# Minibinder variants against a RecG C-terminal domain-containing protein

The target was the ATP-dependent DNA helicase RecG C-terminal domain-containing protein from Eubacteriales.

Target sequence: MAKVYTEEVDIERVKVDIKSGEVDIESTKVDIRNKLLSFSDTISEKTINHTVEIFSKCGKENCFGRTIVEEITGLKPSRASKLIKLLVDSEVIVPVTGHGKGKYRFQ

Starting binder, the first reference: SEAEEMIKILKRYVRHFSPKKAMRYAREYLIKLVRKSPDPEKLVKEVMKEAEKARKAAKKAGNKKAFNFFKNFLRYARKVLRVVKELAQ

Co-folded model of the target and the binder:
């Protein structure tokens, strides 16, 4: 009796994943995780998850400030400010010019 | 190389995430690279070569978490290689 390795069902999922046309959002999530992990040896999983959460709500086109970060993540003001500083320093987000202080967007 | 950079990052996934999440994120990363690559078959083969080195190093170091991760990742990468070859026909 021939033993068939049971992972053959997963091949069709792999085909779907490779052929999926518009995966810019998922690709950006990979980039965010990799950039944060490369920037900091001590970064927490929670910090990475918060960042992906903000991206999921704001995308690249919507500006956000600390209040939105607090709303999305549940972080208190000082921790939201620390997160924003980390994201600016790691170049995951950039300040938005010409719209007053405290606005950012994903790159 | 891209393959060496990927394995460097996958080692961080192993340290920072649970085994289930680390594997999910690693699969997403491989698919991203395959979709971008002008030569996906060559890319996957190079990634597998580097992952095999990492699996061997983890076994030698007694690092069971990393060994199991790279073993399972290689199993997935073999499926990706089969798919890439099939799609090239």
């Amino acid at each position: 009796m021939a033993k068939v390795y049971t992972e053959e069902v997963d091949i069709e999922r792999v085909k779907v994943d490779i052929k999926s046309g518009e995966v810019d959002i998922e690709s950006t999530k990979v980039d965010i995780r990799n950039k944060l992990l490369s920037f900091s040896d001590t970064i927490s999983e929670k910090t990475i998850n918060h960042t992906v959460e903000i991206f999921s709500k704001c995308g690249k086109e919507n500006c956000f400030g600390r209040t939105i970060v607090e709303e999305i993540t549940g972080l208190k003001p000082s921790r939201a400010s620390k997160l924003i500083k980390l994201l600016v320093d790691s170049e995951v987000i950039v300040p938005v010019t010409g719209h007053g202080k405290g606005k950012y967007r994903f790159q | 190389s891209e393959a060496e950079e990927m394995i460097k990052i996958l080692k961080r996934y192993v340290r920072h995430f649970s085994p289930k999440k680390a594997m999910r994120y690693a699969r997403e990363y491989l698919i991203k690279l395959v979709r971008k690559s002008p030569d996906p078959e060559k890319l996957v083969k190079e990634v597998m070569k580097e992952a095999e080195k990492a699996r061997k190093a983890a076994k030698k170091a007694g690092n069971k978490k990393a060994f199991n991760f790279f073993k399972n990742f290689l199993r997935y990468a073999r499926k990706v290689l089969r798919v890439v070859k099939e799609l090239a026909q």

All structures and effects described here were predicted by computation at the binding interface, not measured.

## 1. Glu28 to Lys

For the Glu28 to Lys variant, predicted affinity rose relative to the reference. On binder helix 2, Glu28 had formed a salt bridge with target Arg33 but sat near the negative charge of target Glu26. Lysine paired with that glutamate, probably turning repulsion into attraction. The mutation was kept.

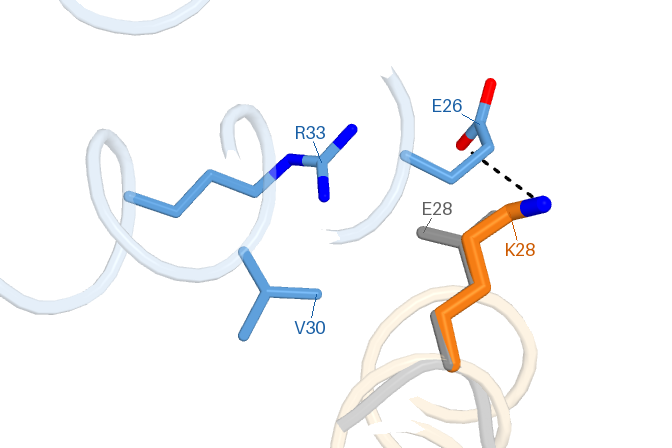
Glu28 to Lys near target Glu26, Val30 and Arg33, with the old side chain gray, the new one orange and target residues blue. These views use one predicted model apiece and draw its polar contacts as dashes; a bond that most other predictions lack is treated as absent in the text.

## 2. His16 to Lys and Phe17 to Trp

After His16 to Lys and Phe17 to Trp, predicted affinity was far lower. In the reference, His16 on helix 1 and Phe17 in the adjoining loop both lay against target Leu37. The variant could not be placed reliably, leaving the cause unknown, and both mutations were dropped.

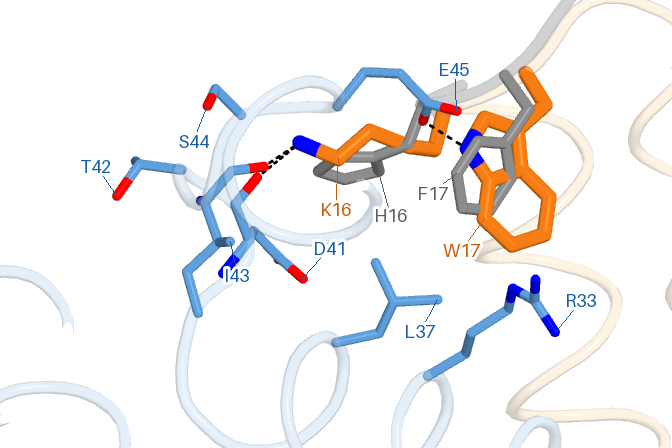
His16 to Lys and Phe17 to Trp near target Leu37, Asp41 and Glu45.

## 3. Ile9 to Met

Carrying Ile9 to Met, the binder improved on the reference in predicted binding. On helix 1, isoleucine had touched target Asn34. The longer, flexible methionine also reached target Leu37, probably burying more nonpolar surface. This became the reference.

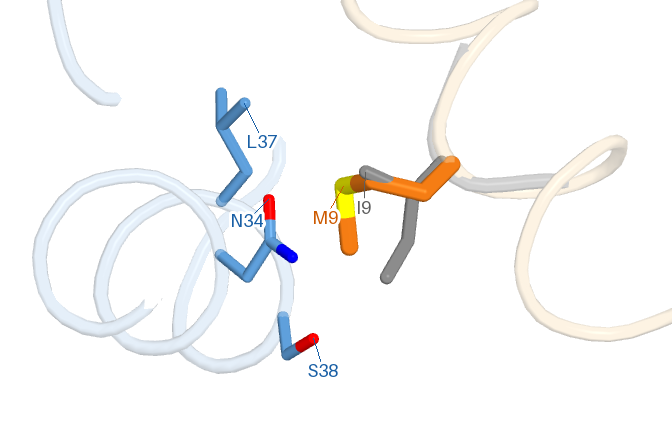
Ile9 to Met beside target Asn34, Leu37 and Ser38.

## 4. Tyr29 to Asn and Lys36 to Thr

For the variant with Tyr29 to Asn and Lys36 to Thr, computed affinity fell sharply. On helix 2, Tyr29 had rested on target Val30 and Asn34, while Lys36 only grazed target Ser27. Losing the ring was a plausible cause, but the mutations were not separated and no dependable pose emerged. Neither was kept.

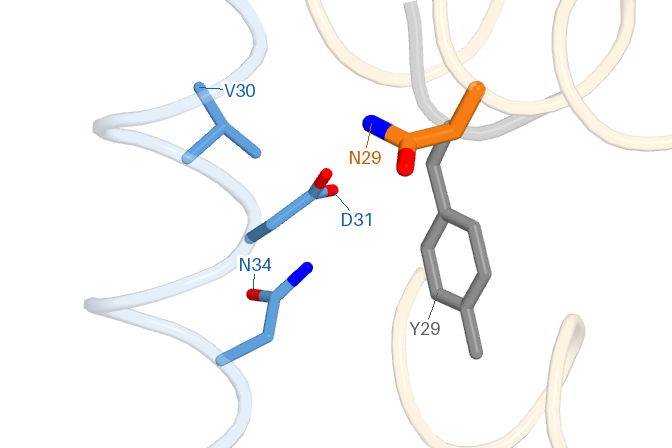
Tyr29 to Asn beside target Val30, Asp31 and Asn34.

## 5. Arg35 to Lys

After Arg35 to Lys, modelled affinity was much lower. This helix 2 arginine had touched target Ile18 and hydrogen-bonded to the backbone of target Ser20 and Gly21. The variant's placement was uncertain, but the result suggested that arginine's broad, flat end supplied something that charge alone could not. Arginine stayed.

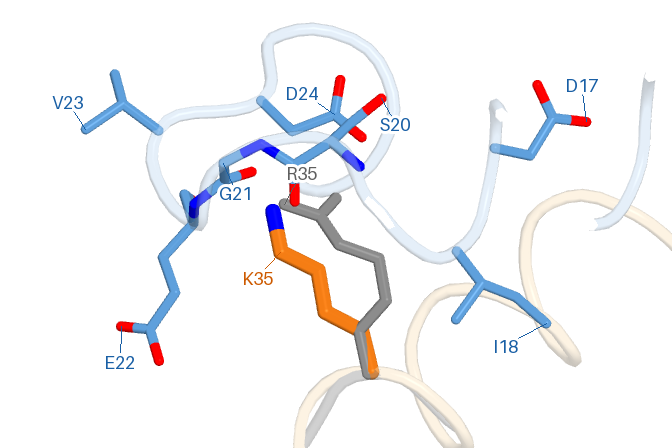
Arg35 to Lys, overlaid on the reference pose, near target Ile18, Ser20 and Gly21.

## 6. Lys32 to Arg and Val80 to Arg

Carrying Lys32 to Arg and Val80 to Arg, the binder was severely impaired in predicted binding. Lys32 on helix 2 had formed a salt bridge with target Asp31, and Val80 on helix 4 had touched target Val14. A bulky charge may have suited that nonpolar contact poorly, though there was no trustworthy pose to confirm it. Both mutations were discarded.

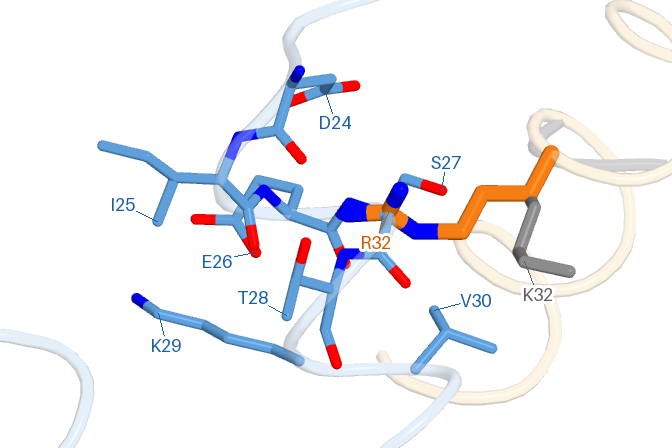
Lys32 to Arg, overlaid on the reference pose, near target Ser27 and Val30.

## 7. Tyr13 to Ala and Val80 to Leu

For the variant with Tyr13 to Ala and Val80 to Leu, predicted affinity dropped steeply. Tyr13 on helix 1 had hydrogen-bonded to target Asn34 and leaned on target Leu37. Alanine lacks the hydroxyl and ring for those roles, while leucine may have crowded target Val14. The binding mode was unresolved, and the reference stood.

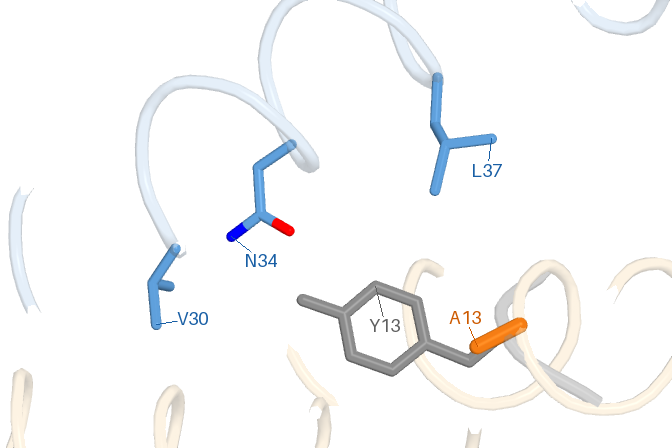
Tyr13 to Ala, overlaid on the reference pose, near target Val30, Asn34 and Leu37.

## 8. Arg35 to Trp and Lys56 to Glu

After Arg35 to Trp and Lys56 to Glu, computed affinity was higher. Trp35 gave up arginine's hydrogen bonds to the target backbone but lay against target Val23 as well as Ile18. Binder position 56, on helix 3, had no persistent target contact before or after. Nonpolar packing was therefore the likelier explanation, though it was not isolated. Both mutations were carried forward.

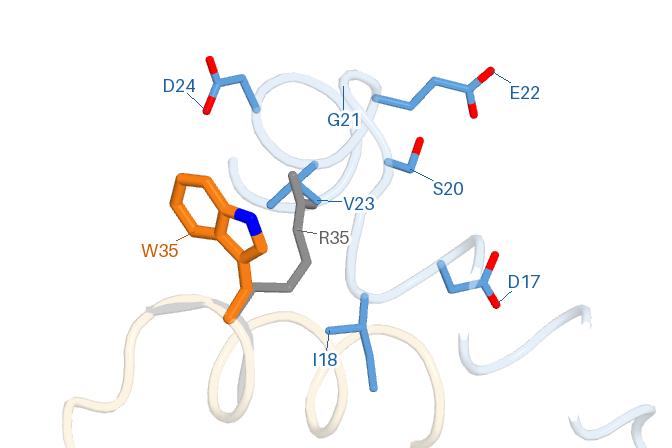
Arg35 to Trp near target Ile18, Ser20, Gly21 and Val23.

## 9. Lys28 to Trp and Tyr76 to Phe

Carrying Lys28 to Trp and Tyr76 to Phe, the binder improved in modelled binding. Where Lys28 had engaged target Glu26, the broad indole spread across target Asp17, Glu22, Val23 and Glu26. On helix 4, Phe76 preserved tyrosine's contact with target Val14. Wider coverage may have outweighed the lost salt bridge, although removing the hydroxyl could also have helped. Both mutations entered the reference.

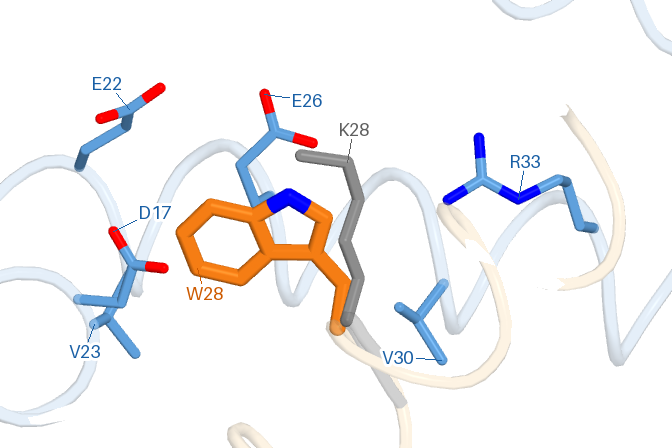
Lys28 to Trp among target Asp17, Glu22, Val23 and Glu26.

## 10. Lys79 to Pro and Arg82 to Asn

For the variant with Lys79 to Pro and Arg82 to Asn, predicted affinity stayed about level. Helix 4 lost salt bridges from Lys79 to target Asp10 and from Arg82 to target Glu7, while Pro79 touched target Val9 and Ile11. Either those bridges contributed little or new packing offset their loss. The reference was retained.

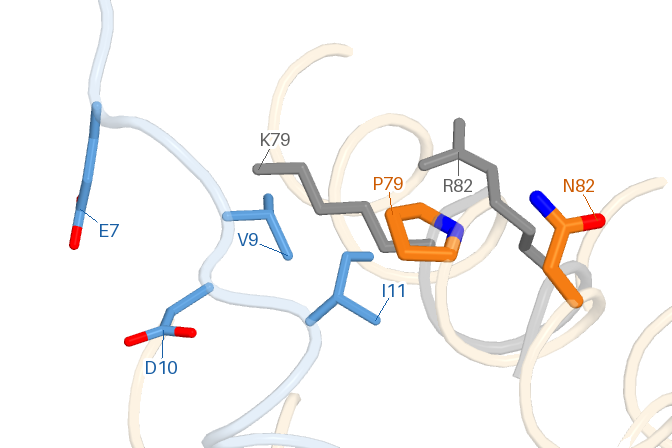
Lys79 to Pro and Arg82 to Asn near target Glu7, Val9, Asp10 and Ile11.

## 11. Trp35 to Arg and Arg82 to Lys

After Trp35 to Arg and Arg82 to Lys, expected affinity was about the same. Arg35 still touched target Val23, and added a salt bridge to target Asp24 and a hydrogen bond to the backbone of target Ser20. Lys82 lost the bridge to target Glu7. Arginine thus seemed a workable alternative at binder position 35 in this setting, but neither mutation was adopted.

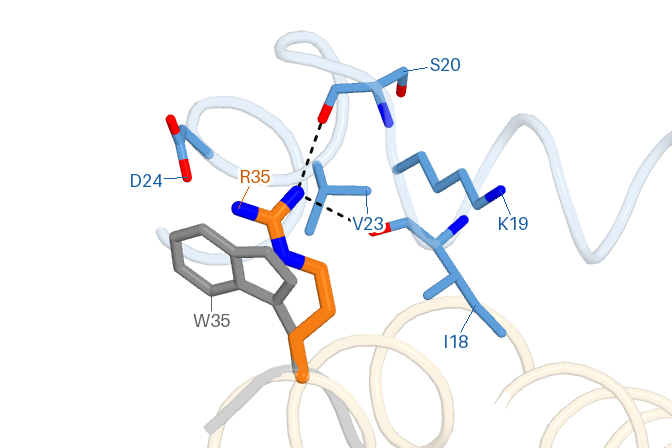
Trp35 to Arg near target Ser20, Val23 and Asp24.

## 12. Trp28 to Glu

Carrying Trp28 to Glu, the binder was impaired in predicted binding. Restoring the starting residue recovered the salt bridge to target Arg33, but removed the indole's broad packing and again put a negative charge beside target Glu26. Both costs probably mattered, and tryptophan stayed.

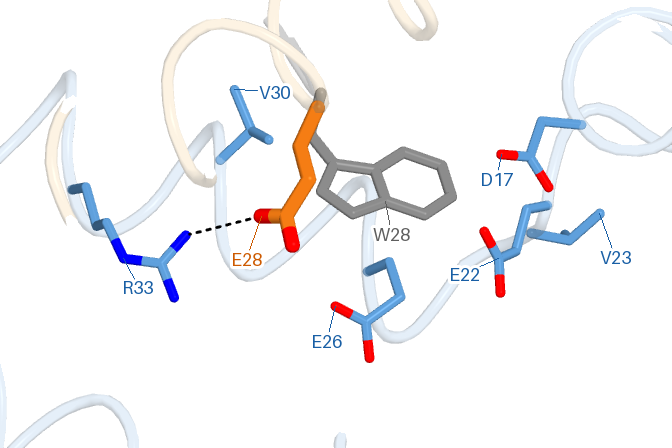
Trp28 to Glu near target Val23, Glu26 and Arg33.

## 13. His16 to Phe

For the His16 to Phe variant, computed affinity rose. Histidine had touched target Leu37 and Ile43 and hydrogen-bonded to the latter's backbone. Phenylalanine lost that bond but extended the packing to target Ser44, Glu45 and Ile48, taking over the Ile48 contact from binder Phe17. A nonpolar ring apparently suited this largely hydrophobic patch, and the variant became the reference.

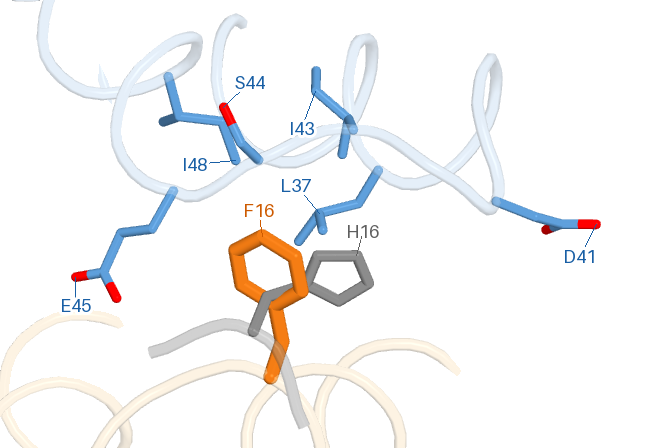
His16 to Phe among target Leu37, Ile43, Ser44, Glu45 and Ile48.

## 14. Met9 to Asn

After Met9 to Asn, predicted affinity was lower. The shorter, polar asparagine touched target Asn34 but, like the original isoleucine, missed target Leu37. This supported the idea that reaching the leucine was methionine's advantage. The mutation was dropped.

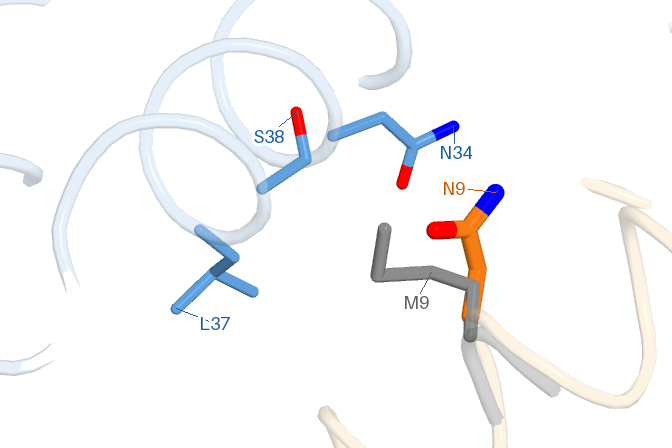
Met9 to Asn beside target Asn34, Leu37 and Ser38.

## 15. Tyr13 to Asn

Carrying Tyr13 to Asn, the binder was greatly impaired in modelled binding. Asparagine only brushed target Val30 and Asn34, losing tyrosine's hydrogen bond and packing. The binder shifted, and its Met9 and Phe16 also came away from target Leu37. Consistent with variant 7, Tyr13 appeared to anchor helix 1, and it was retained.

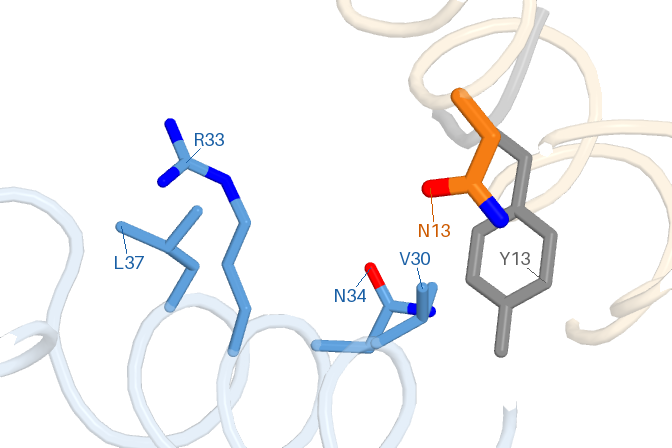
Tyr13 to Asn near target Val30, Asn34 and Leu37.

## 16. Arg12 to Tyr and Lys32 to Glu

For the variant with Arg12 to Tyr and Lys32 to Glu, predicted affinity fell. On helix 1, Arg12 had touched target Leu37, hydrogen-bonded to the backbone of target Ser40 and paired with target Asp41, whereas tyrosine made no lasting contact. Glu32 still lay on target Ser27 and Val30 but faced target Asp31 with a like charge. Either lost salt bridge could have contributed, and neither mutation was kept.

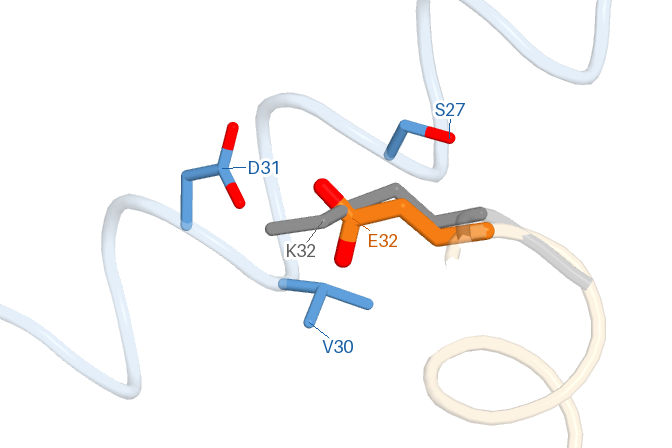
Lys32 to Glu beside target Ser27, Val30 and Asp31.

## 17. Trp28 to Tyr and Lys32 to Leu

After Trp28 to Tyr and Lys32 to Leu, computed affinity was far lower. The smaller ring of Tyr28 reached only target Glu26. Leu32 preserved the packing against target Ser27 and Val30 but could not pair with target Asp31. These neighboring losses may have compounded each other, and both mutations were discarded.

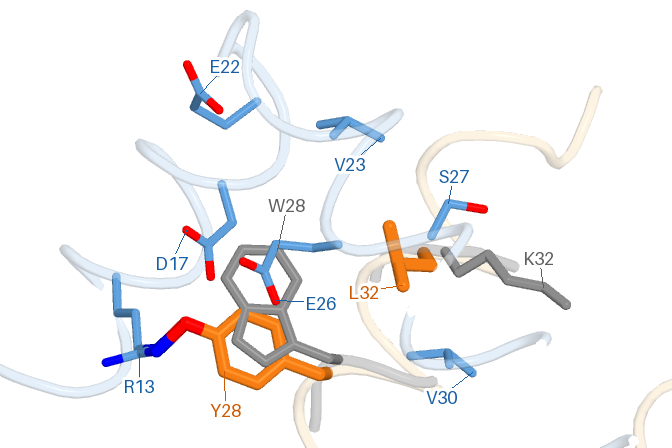
Trp28 to Tyr and Lys32 to Leu near target Val23, Glu26, Ser27 and Val30.

## 18. Tyr25 to Leu and Arg82 to His

Carrying Tyr25 to Leu and Arg82 to His, the binder was weaker than the reference in predicted binding. Leu25 on helix 2 still touched target Arg33, and His82 settled against target Ile11, which arginine had only skimmed. The contacts did not explain the decline. The reference stood.

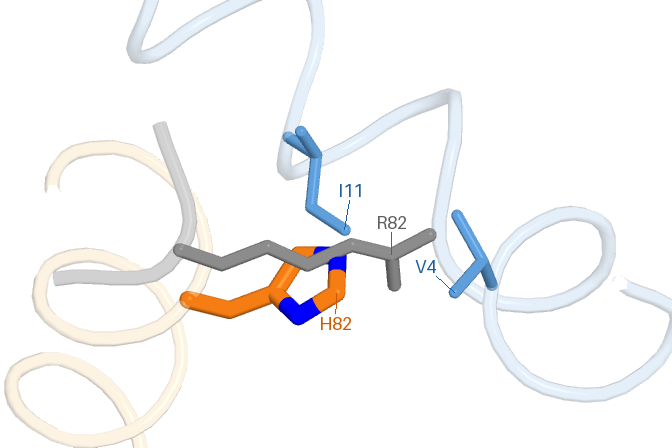
Arg82 to His near target Val4 and Ile11.

## 19. Arg27 to Asp

For the Arg27 to Asp variant, modelled affinity stayed roughly level. On helix 2, arginine had made no consistent target contact, whereas aspartate touched target Val9 and hydrogen-bonded to its backbone. Losses elsewhere, including binder Ile31 leaving target Ile18, may have cancelled the gains. The mutation was not adopted.

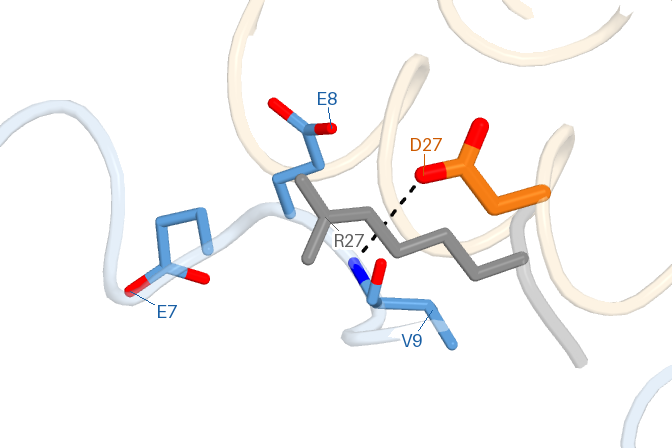
Arg27 to Asp near target Glu7, Glu8 and Val9.

## The final design and what the predictions favored

Variant 13 was the best design, with predicted binding far better than at the start. It carried Ile9 to Met, His16 to Phe, Glu28 to Trp, Arg35 to Trp, Lys56 to Glu and Tyr76 to Phe.

Final sequence: SEAEEMIKMLKRYVRFFSPKKAMRYARWYLIKLVWKSPDPEKLVKEVMKEAEKAREAAKKAGNKKAFNFFKNFLRFARKVLRVVKELAQ

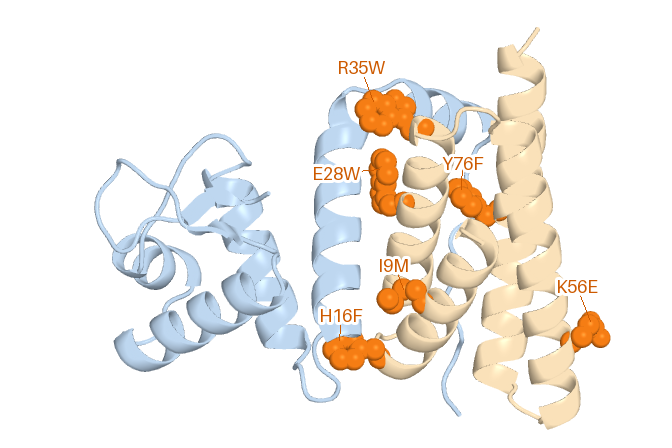
The final complex, with the target pale blue, the binder pale orange and side chains that differ from the start shown as orange spheres.

On binder helix 1, the predictions favored a nonpolar cluster around target Leu37: a long methionine at 9, phenylalanine at 16, and a tyrosine at 13 that also hydrogen-bonded to target Asn34. On helix 2, they favored tryptophan at 28 and a large, flat-ended side chain, tryptophan or arginine, at 35, both near target Val23. Paired mutations gave less direct support for keeping binder Phe17, Tyr25, Tyr29 and Val80, and for binder Arg12 and Lys32 opposite target Asp41 and Asp31. Helix 4 covered target Ile11 and Val14, and its salt bridges from positions 79 and 82 appeared replaceable.

The predictions argued against small side chains at binder position 13, asparagine at 9, glutamate at 28, lysine at 35 and, less certainly, any loss of positive charge at 12 or 32.